# Editing a nanobody against ATP synthase subunit epsilon

The target is the epsilon subunit of F0F1 ATP synthase from Brachyspira, part of the enzyme that couples ion flow to ATP production.

Target sequence: MDHVEIPSHDGYVSIHLDHCPYIVRIGYGELKIYNEDNKLINMYVEDGIAEVTNNVIGILVETALYPKDIDAAILKDEINKLSSQMVINPEEARRNNEKIAKLNKQIEISSK

The site is a largely hydrophobic patch of beta strands, bordered by loops and a helix. The binder is a nanobody, numbered sequentially rather than by an antibody scheme.

Starting design: EVQLVESGGGLVQAGGSLRLSCVASGIKVRDNMLAWYRQPPGNERDWVATIYEGLLLYADSVKGRFTVSRDNAKNTLYLQMNSLEPEDTATYYCWDFQNNIWGQGTLVTVSS

Predicted complex (target, then binder):
């Protein structure tokens, strides 16, 4: 394994195993794993923390889905359901939009 | 032919510990991305942990209680489970990402 790219709240963070220790908060998106051959192995993650030490990247997340665990058709139906809801409360509308963004990211990952 | 065989399950009281083993053949645990999943009675199979070289991922629900590891010489994946709770009751499976192969599972029952 060469490095990983982690979806932080502020964008992607590249992590190599020989870095000084630090902690990264995980928002949501694609965890990208690059091996020595630069092949991409990916999964969807959300809501967590990555802790980096000299030889170990430890990741704790609420959700992790491999591409095979994602049923795009079910997620598309969920997006259609959320999109058709009449939402008056602006804060609830924002939460619905974020949920839709997460589902769209999962669908995107399912095709890789 | 790739095969994964889990063992180490059993009945344990809450607060107890167990170590599960997953012996692999047809692959090298050193080279593959391997995961533990669990299926509680009457529920879907849930991701627990992943190991790939220096990368360790854990579900938030097992934070600080479970440790995934491997012994490359024995070609075996381990899951050390400490501070077990009744909610940890499930059939535990190991999974090989590259070949999409599952083991047969090993039952863990945590009594209160």
């Amino acid at each position: 394994m060469d490095h990983v790219e982690i979806p932080s709240h502020d964008g992607y963070v590249s992590i190599h195993l020989d870095h000084c220790p630090y902690i990264v908060r995980i928002g949501y998106g694609e965890l990208k794993i690059y091996n020595e051959d630069n092949k991409l192995i990916n999964m969807y993650v959300e809501d967590g923390i990555a802790e980096v030490t000299n030889n170990v990247i430890g990741i704790l997340v609420e959700t992790a889905l491999y591409p095979k665990d994602i049923d795009a058709a079910i997620l598309k139906d969920e997006i259609n359901k959320l999109s058709s809801q009449m939402v008056i409360n602006p804060e609830e509308a924002r939460r619905n939009n974020e949920k839709i963004a997460k589902l769209n990211k999962q669908i995107e990952i399912s095709s890789k | 032919e790739v095969q994964l065989v889990e063992s180490g399950g059993g009945l344990v009281q809450a607060g107890g510990s167990l170590r599960l083993s997953c012996v692999a053949s047809g692959i090298k645990v050193r080279d593959n991305m391997l995961a533990w999943y669990r299926q509680p009675p009457g529920n879907e199979r849930d991701w627990v942990a992943t190991i790939y070289e220096g990368l360790l991922l854990y579900a938030d629900s097992v934070k600080g209680r479970f440790t995934v590891s491997r012994d490359n010489a024995k070609n075996t994946l381990y899951l050390q489970m400490n501070s077990l709770e009744p909610e940890d009751t499930a059939t535990y499976y190991c999974w090989d990402f590259q070949n999409n192969i599952w083991g047969q599972g090993t039952l863990v029952t945590v009594s209160s």

At the outset, the binder's CDR2 lies alongside a target strand, making backbone hydrogen bonds with target Ile57, Ile59 and Val61. Side chains from CDR1, CDR3 and the framework gather around target Tyr66.

All structures and outcomes here reflect how a computer model sees the interface, and none is an experimental measurement. Each trial starts from the best design so far and is compared with it.

## Trial 1: G54N

G54N, in CDR2, is predicted to be beneficial. Glycine offers only a backbone hydrogen bond with target Ile57. Asparagine keeps it, rests against target Leu17 and hydrogen-bonds to the backbone of target Asn55. These additions may help secure the end of the paired strand, and the edit is carried forward.

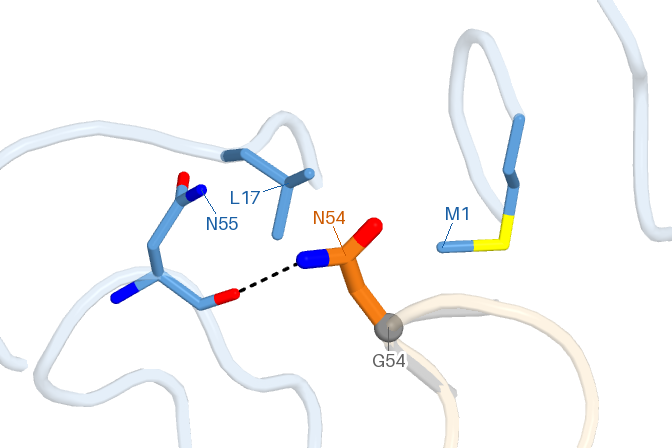
G54N near target Leu17 and Asn55, with the old side chain in gray, the new one in orange and target residues in blue. In every panel, a dashed line is a polar contact in that particular model; the text follows the consensus of the predictions, so the two can differ.

## Trial 2: L55P

The neighboring CDR2 edit L55P is predicted to be strongly deleterious. Leucine nestles among target Met1, Ile33, Ile57 and Ile59, whereas the proline variant cannot be placed reliably on the target. Proline probably both empties this hydrophobic cluster and distorts the strand. Leucine stays.

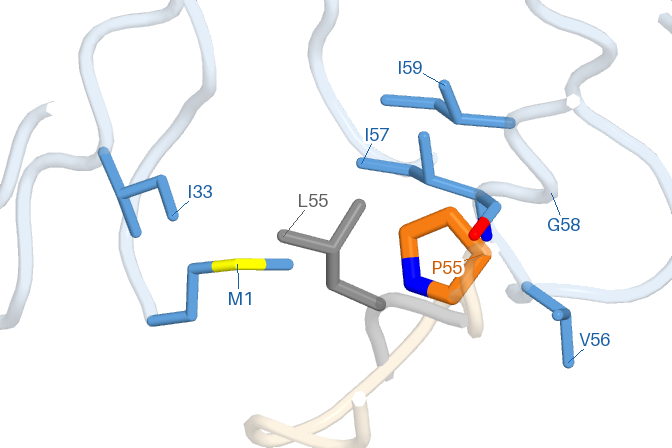
L55P laid onto the earlier design's pose, near target Met1, Ile33, Ile57 and Ile59.

## Trial 3: Y52H

For Y52H, also in CDR2, the prediction is deleterious. Tyrosine covers target Ile33 and Ile41, and histidine trades that packing for a hydrogen bond to target Asn35. The smaller, more polar ring seems a poorer match for these oily side chains, so tyrosine is retained.

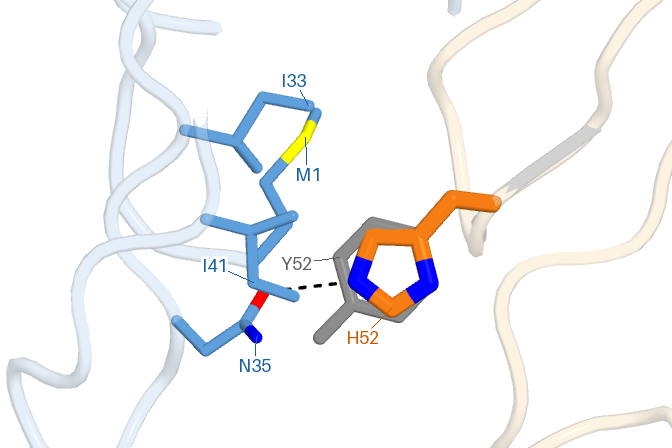
Y52H beside target Ile33, Asn35 and Ile41.

## Trial 4: E53I and W95V

Together, E53I in CDR2 and W95V in CDR3 are predicted to be deleterious. Isoleucine removes a negative charge near target Glu36 and still touches target Met1, but gives up the hydrogen bond to its backbone. Valine loses tryptophan's contacts with target Tyr66 and Lys68.

Binder Tyr37 also loses its hydrogen bond to target Asp69, and binder Phe97 leaves target Ile41. Either edit could be responsible, and neither is kept.

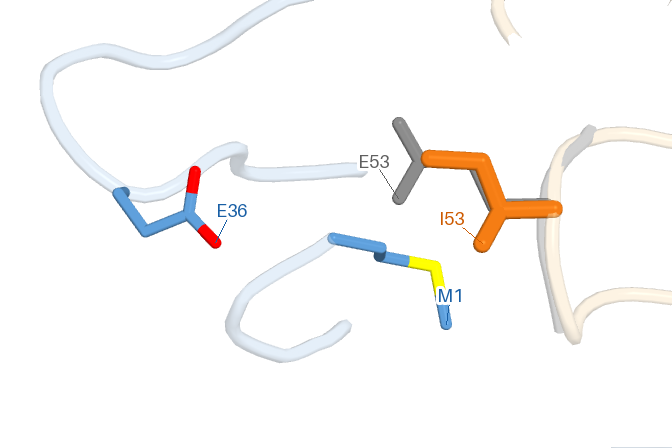
E53I near target Met1 and Glu36.

## Trial 5: T50W and L56I

The CDR2 pair T50W and L56I is predicted to be highly deleterious. Tryptophan replaces threonine's hydrogen bond to target Tyr66 with packing against that residue and target Met43. Isoleucine preserves the strand pairing but loses leucine's contact with target Val56.

Binder Met33 and Tyr37 both come away from target Tyr66, and the bond to target Asp69 disappears. Crowding by tryptophan is plausible, though its effect is not isolated. Both edits are dropped.

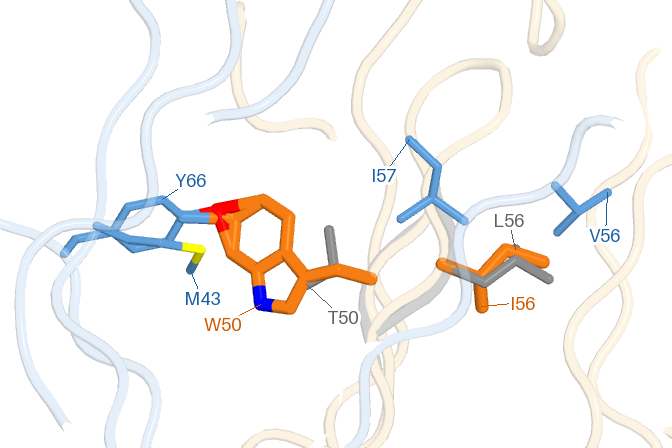
T50W and L56I with target Met43, Val56, Ile57 and Tyr66.

## Trial 6: N100D

N100D, in CDR3, is predicted to be neutral. Aspartate could in principle attract target Lys68, but like asparagine it only grazes that residue. The position appears too peripheral for the charge to matter, and asparagine remains.

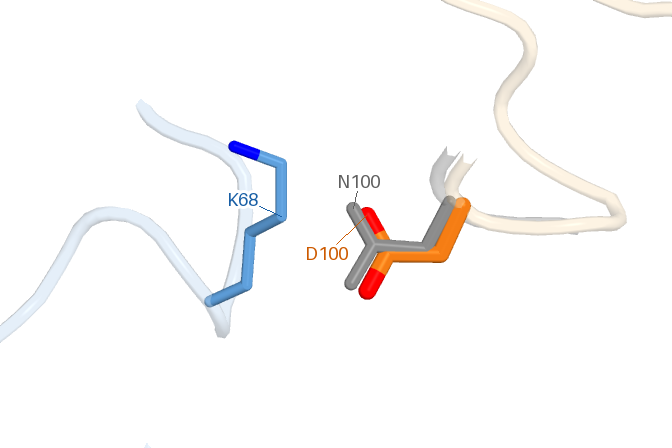
N100D near target Lys68.

## Trial 7: L57F

Back in CDR2, L57F has a strongly deleterious predicted effect. Leucine sits against target Ile59, and phenylalanine reaches target Leu31 and Met43 as well. However, binder Leu55 shifts from target Ile59 toward Val4, and binder Tyr37 loses its contacts with target Tyr66 and Asp69. The ring may gain its own contacts by displacing the rest of the binder. It is not adopted.

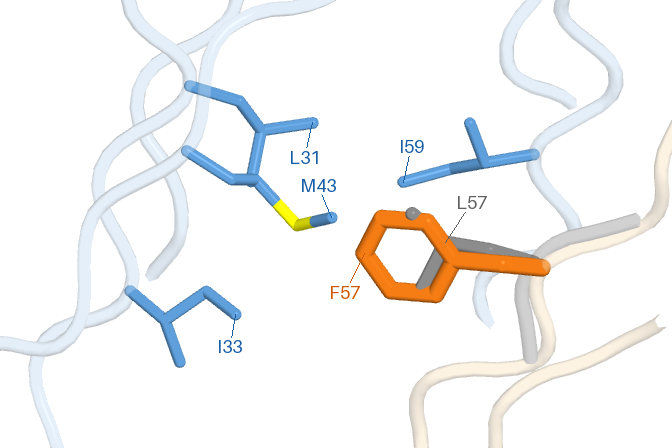
L57F among target Leu31, Ile33, Met43 and Ile59.

## Trial 8: Y58L

The CDR2 edit Y58L is predicted to be beneficial. Both residues make backbone hydrogen bonds with target Ile59 and Val61, but leucine also packs against target Leu60, a natural hydrophobic partner.

Binder Tyr37 gains a hydrogen bond to target Lys68 and packing against Asp69, while binder Leu55 reaches target Val4. These gains apparently outweigh the contacts that binder Tyr52 and Leu56 lose with target Ile41 and Val56, respectively. Y58L joins G54N in the best design so far.

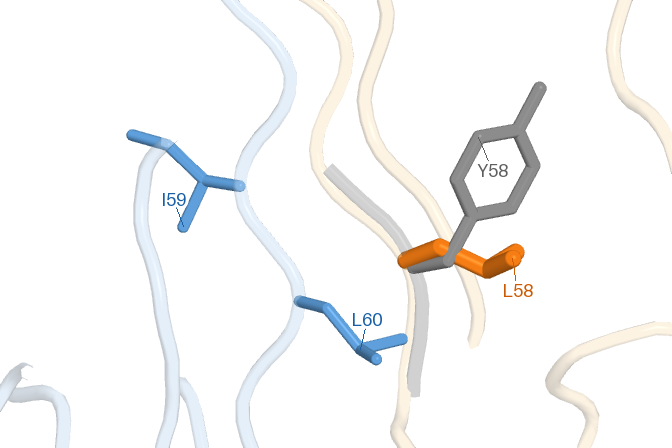
Y58L beside target Ile59 and Leu60.

## Trial 9: N54D

N54D is predicted to be severely deleterious. Asparagine touches target Leu17 and bonds to the backbone of target Asn55, but with aspartate no dependable binding arrangement emerges. The two are similar in shape, which points to charge: a carboxylate is costly to bury beside leucine and cannot donate a hydrogen bond. Asparagine stays.

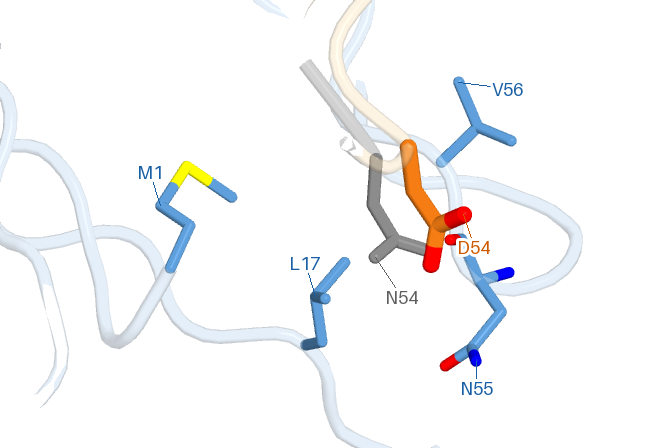
N54D laid onto the earlier design's pose, near target Leu17, Asn55 and Val56.

## Trial 10: L57Y and L58M

Combining L57Y with L58M is predicted to be strongly deleterious. Binder Leu57 contacts target Met43 and Ile59, and binder Leu58 contacts target Leu60. With both replaced, the modelled placement is too uncertain to assign contacts. The result echoes L57F and suggests that rings fit poorly at binder position 57, although methionine may contribute. The pair is discarded.

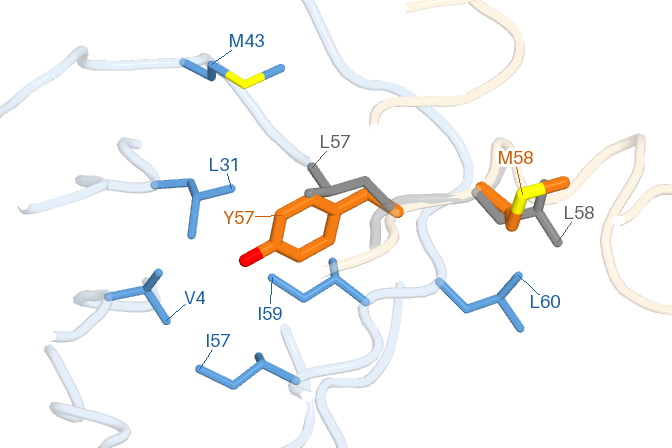
L57Y and L58M laid onto the earlier design's pose, near target Met43, Ile59 and Leu60.

## Trial 11: M33Q and N54V

M33Q in CDR1 and N54V in CDR2 give a neutral prediction. Methionine touches target Ile33, Leu40, Ile41 and Tyr66. Glutamine keeps only Tyr66 but adds a hydrogen bond to it, while binder Tyr37 loses its packing there.

Valine retains the contact with target Leu17 and the backbone pairing, without the bond to target Asn55. The edits may each be harmless or may offset one another, and neither is carried forward.

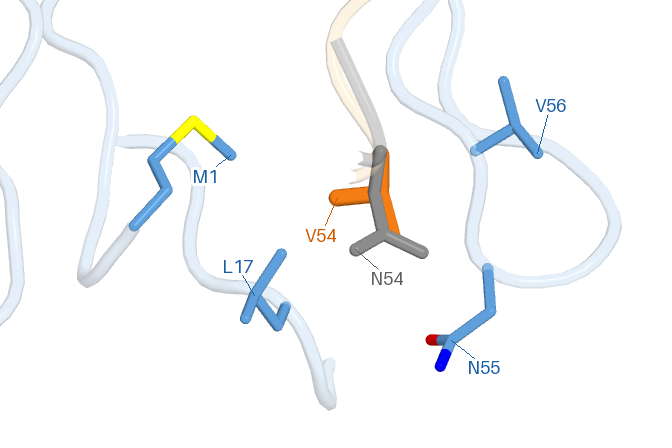
N54V near target Leu17, Asn55 and Val56.

## Trial 12: K28A and L58Y

K28A in CDR1, paired with L58Y, is predicted to be deleterious. Neither lysine nor alanine makes lasting contact with the target. Restoring tyrosine largely reverses trial 8: the binder regains contacts with target Ile41 and Val56 but loses those with Leu60 and Val4, along with its hydrogen bond to Lys68. That reversal makes L58Y the likelier cause, and both edits are set aside.

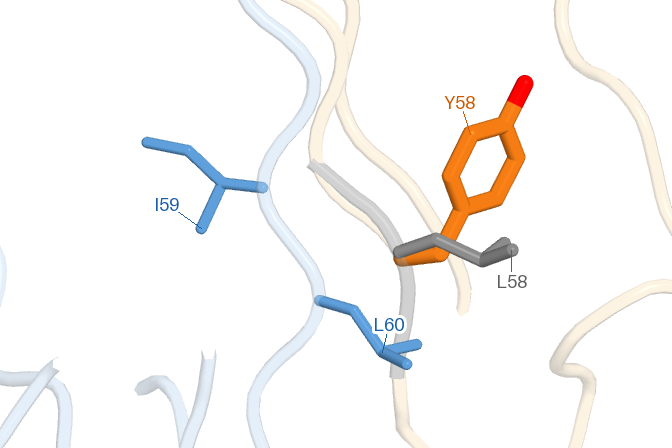
L58Y beside target Ile59 and Leu60.

## Trial 13: M33N

The predicted effect of M33N is neutral. Like glutamine, asparagine exchanges methionine's broad hydrophobic coverage for packing and a hydrogen bond at target Tyr66. Binder Ala35 also meets Tyr66, while binder Leu55 leaves target Val4. The polar bond seems to roughly repay the lost packing, and methionine is retained.

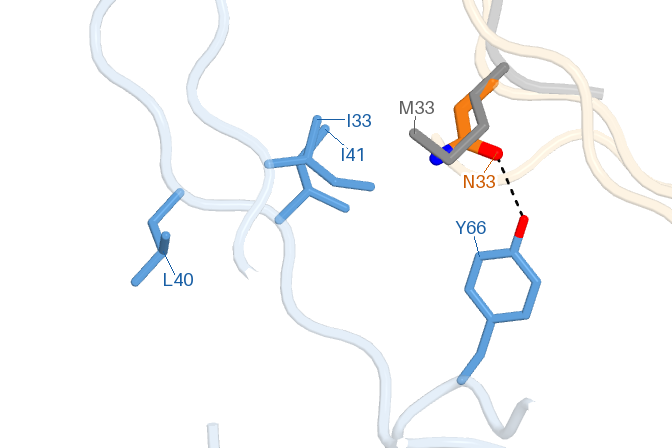
M33N with target Ile33, Leu40, Ile41 and Tyr66.

## Trial 14: F97W

In CDR3, F97W is predicted to be neutral. Tryptophan keeps phenylalanine's contacts with target Ile41 and Tyr66 but not Leu40, and binder Tyr52 returns to target Ile41. Either ring appears to serve here, so phenylalanine stays.

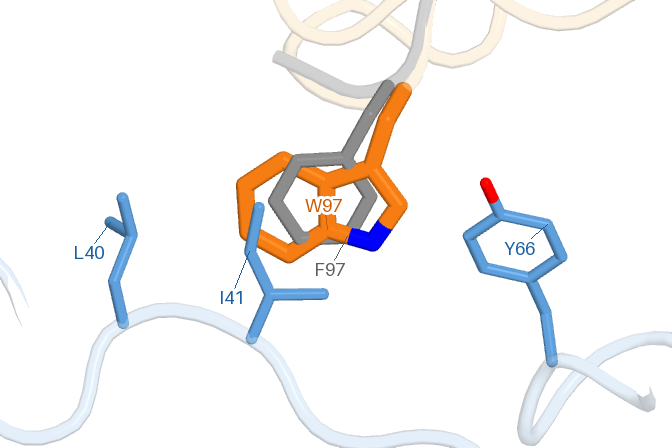
F97W beside target Leu40, Ile41 and Tyr66.

## Trial 15: L57I and A59L

The CDR2 edits L57I and A59L are jointly predicted to be beneficial. Isoleucine keeps leucine's contact with target Ile59 but loses target Met43. At binder position 59, alanine skims target Leu60 and Val61, and leucine similarly skims Val61 and Glu62. Binder Tyr37 no longer packs against target Tyr66, nor binder Leu55 against target Val4.

The contacts do not explain the gain. Isoleucine's preference for beta strands might help, but neither edit can be credited alone. Both are carried forward.

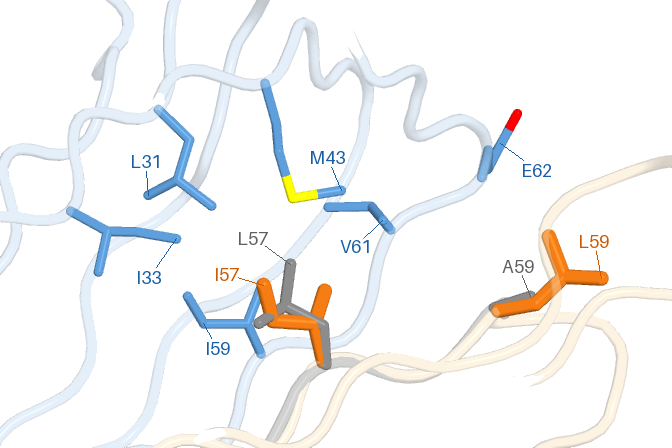
L57I and A59L near target Met43, Ile59, Val61 and Glu62.

## Trial 16: N54V

On its own, N54V is predicted to be neutral. Valine preserves the contacts with target Leu17 and Ile57, and packs against target Asn55 instead of bonding to it. That hydrogen bond therefore looks dispensable, though asparagine is kept.

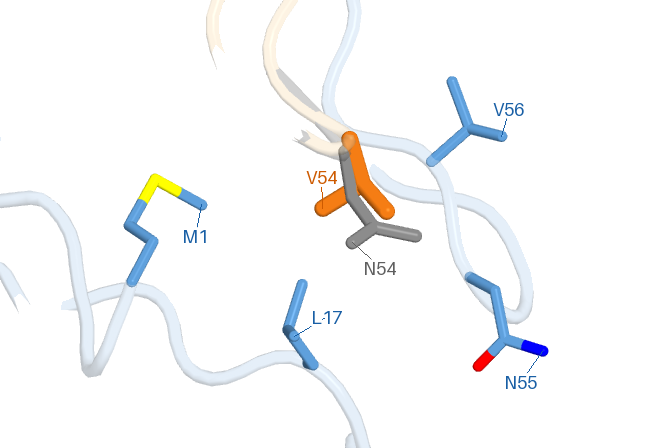
N54V with target Leu17, Asn55 and Val56.

## Trial 17: N54G

N54G also comes out neutral in the prediction. Glycine gives up the contacts with target Leu17 and Asn55, leaving the backbone bond with target Ile57. Asparagine's advantage in trial 1 thus seems to depend on context, perhaps fading once the nearby strand has been edited. The best design so far is unchanged.

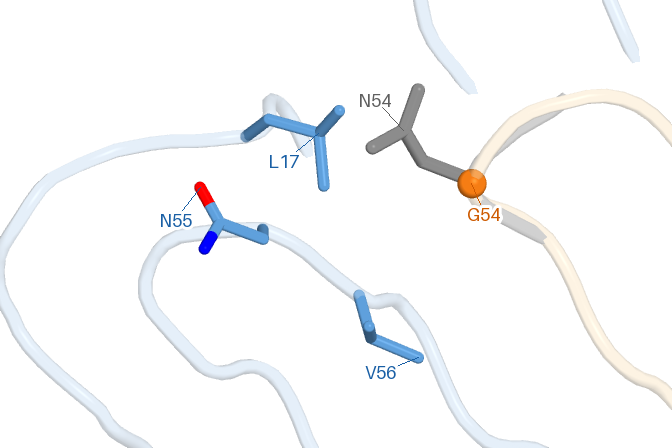
N54G near target Leu17, Asn55 and Val56.

## The final design

The best design overall comes from trial 15 and carries G54N, L57I, Y58L and A59L, all in CDR2. It is predicted to be a large improvement on the start, with a confidently modelled interface.

Final design: EVQLVESGGGLVQAGGSLRLSCVASGIKVRDNMLAWYRQPPGNERDWVATIYENLLILLDSVKGRFTVSRDNAKNTLYLQMNSLEPEDTATYYCWDFQNNIWGQGTLVTVSS

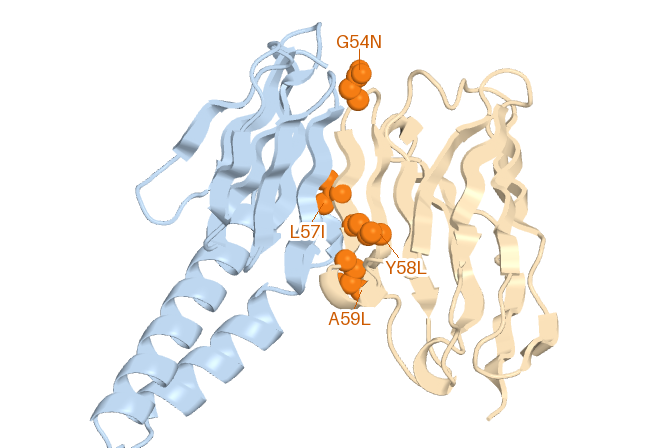
The final complex, with the target in pale blue, the binder in pale orange and side chains that differ from the start as orange spheres.

## What this target wants from a binder

The predictions favor a CDR2 strand that pairs with the backbone of target Ile57, Ile59 and Val61 and presents branched hydrophobic side chains. Binder Leu55 sits in the cluster around target Ile33, binder Leu58 meets target Leu60, and leucine or isoleucine at binder position 57 covers target Ile59, with isoleucine tried only alongside A59L. Binder position 52 prefers tyrosine to histidine, while position 54 accepts the uncharged asparagine, valine or glycine.

Around target Tyr66, the favored designs retain binder Thr50 as a hydrogen-bond partner, Trp95 for packing and an aromatic ring at position 97. Binder position 33 tolerates methionine or an amide. Binder Tyr37 bonds to target Lys68 and Asp69, and losing the Asp69 bond repeatedly accompanies poorer predictions.

The predictions argue against proline at binder position 55, aspartate at 54 and aromatic rings at 57. Tryptophan at 50 and valine at 95 are also suspect, though each is tried only with another edit. Added contacts deserve caution when they come at the expense of the surrounding interface.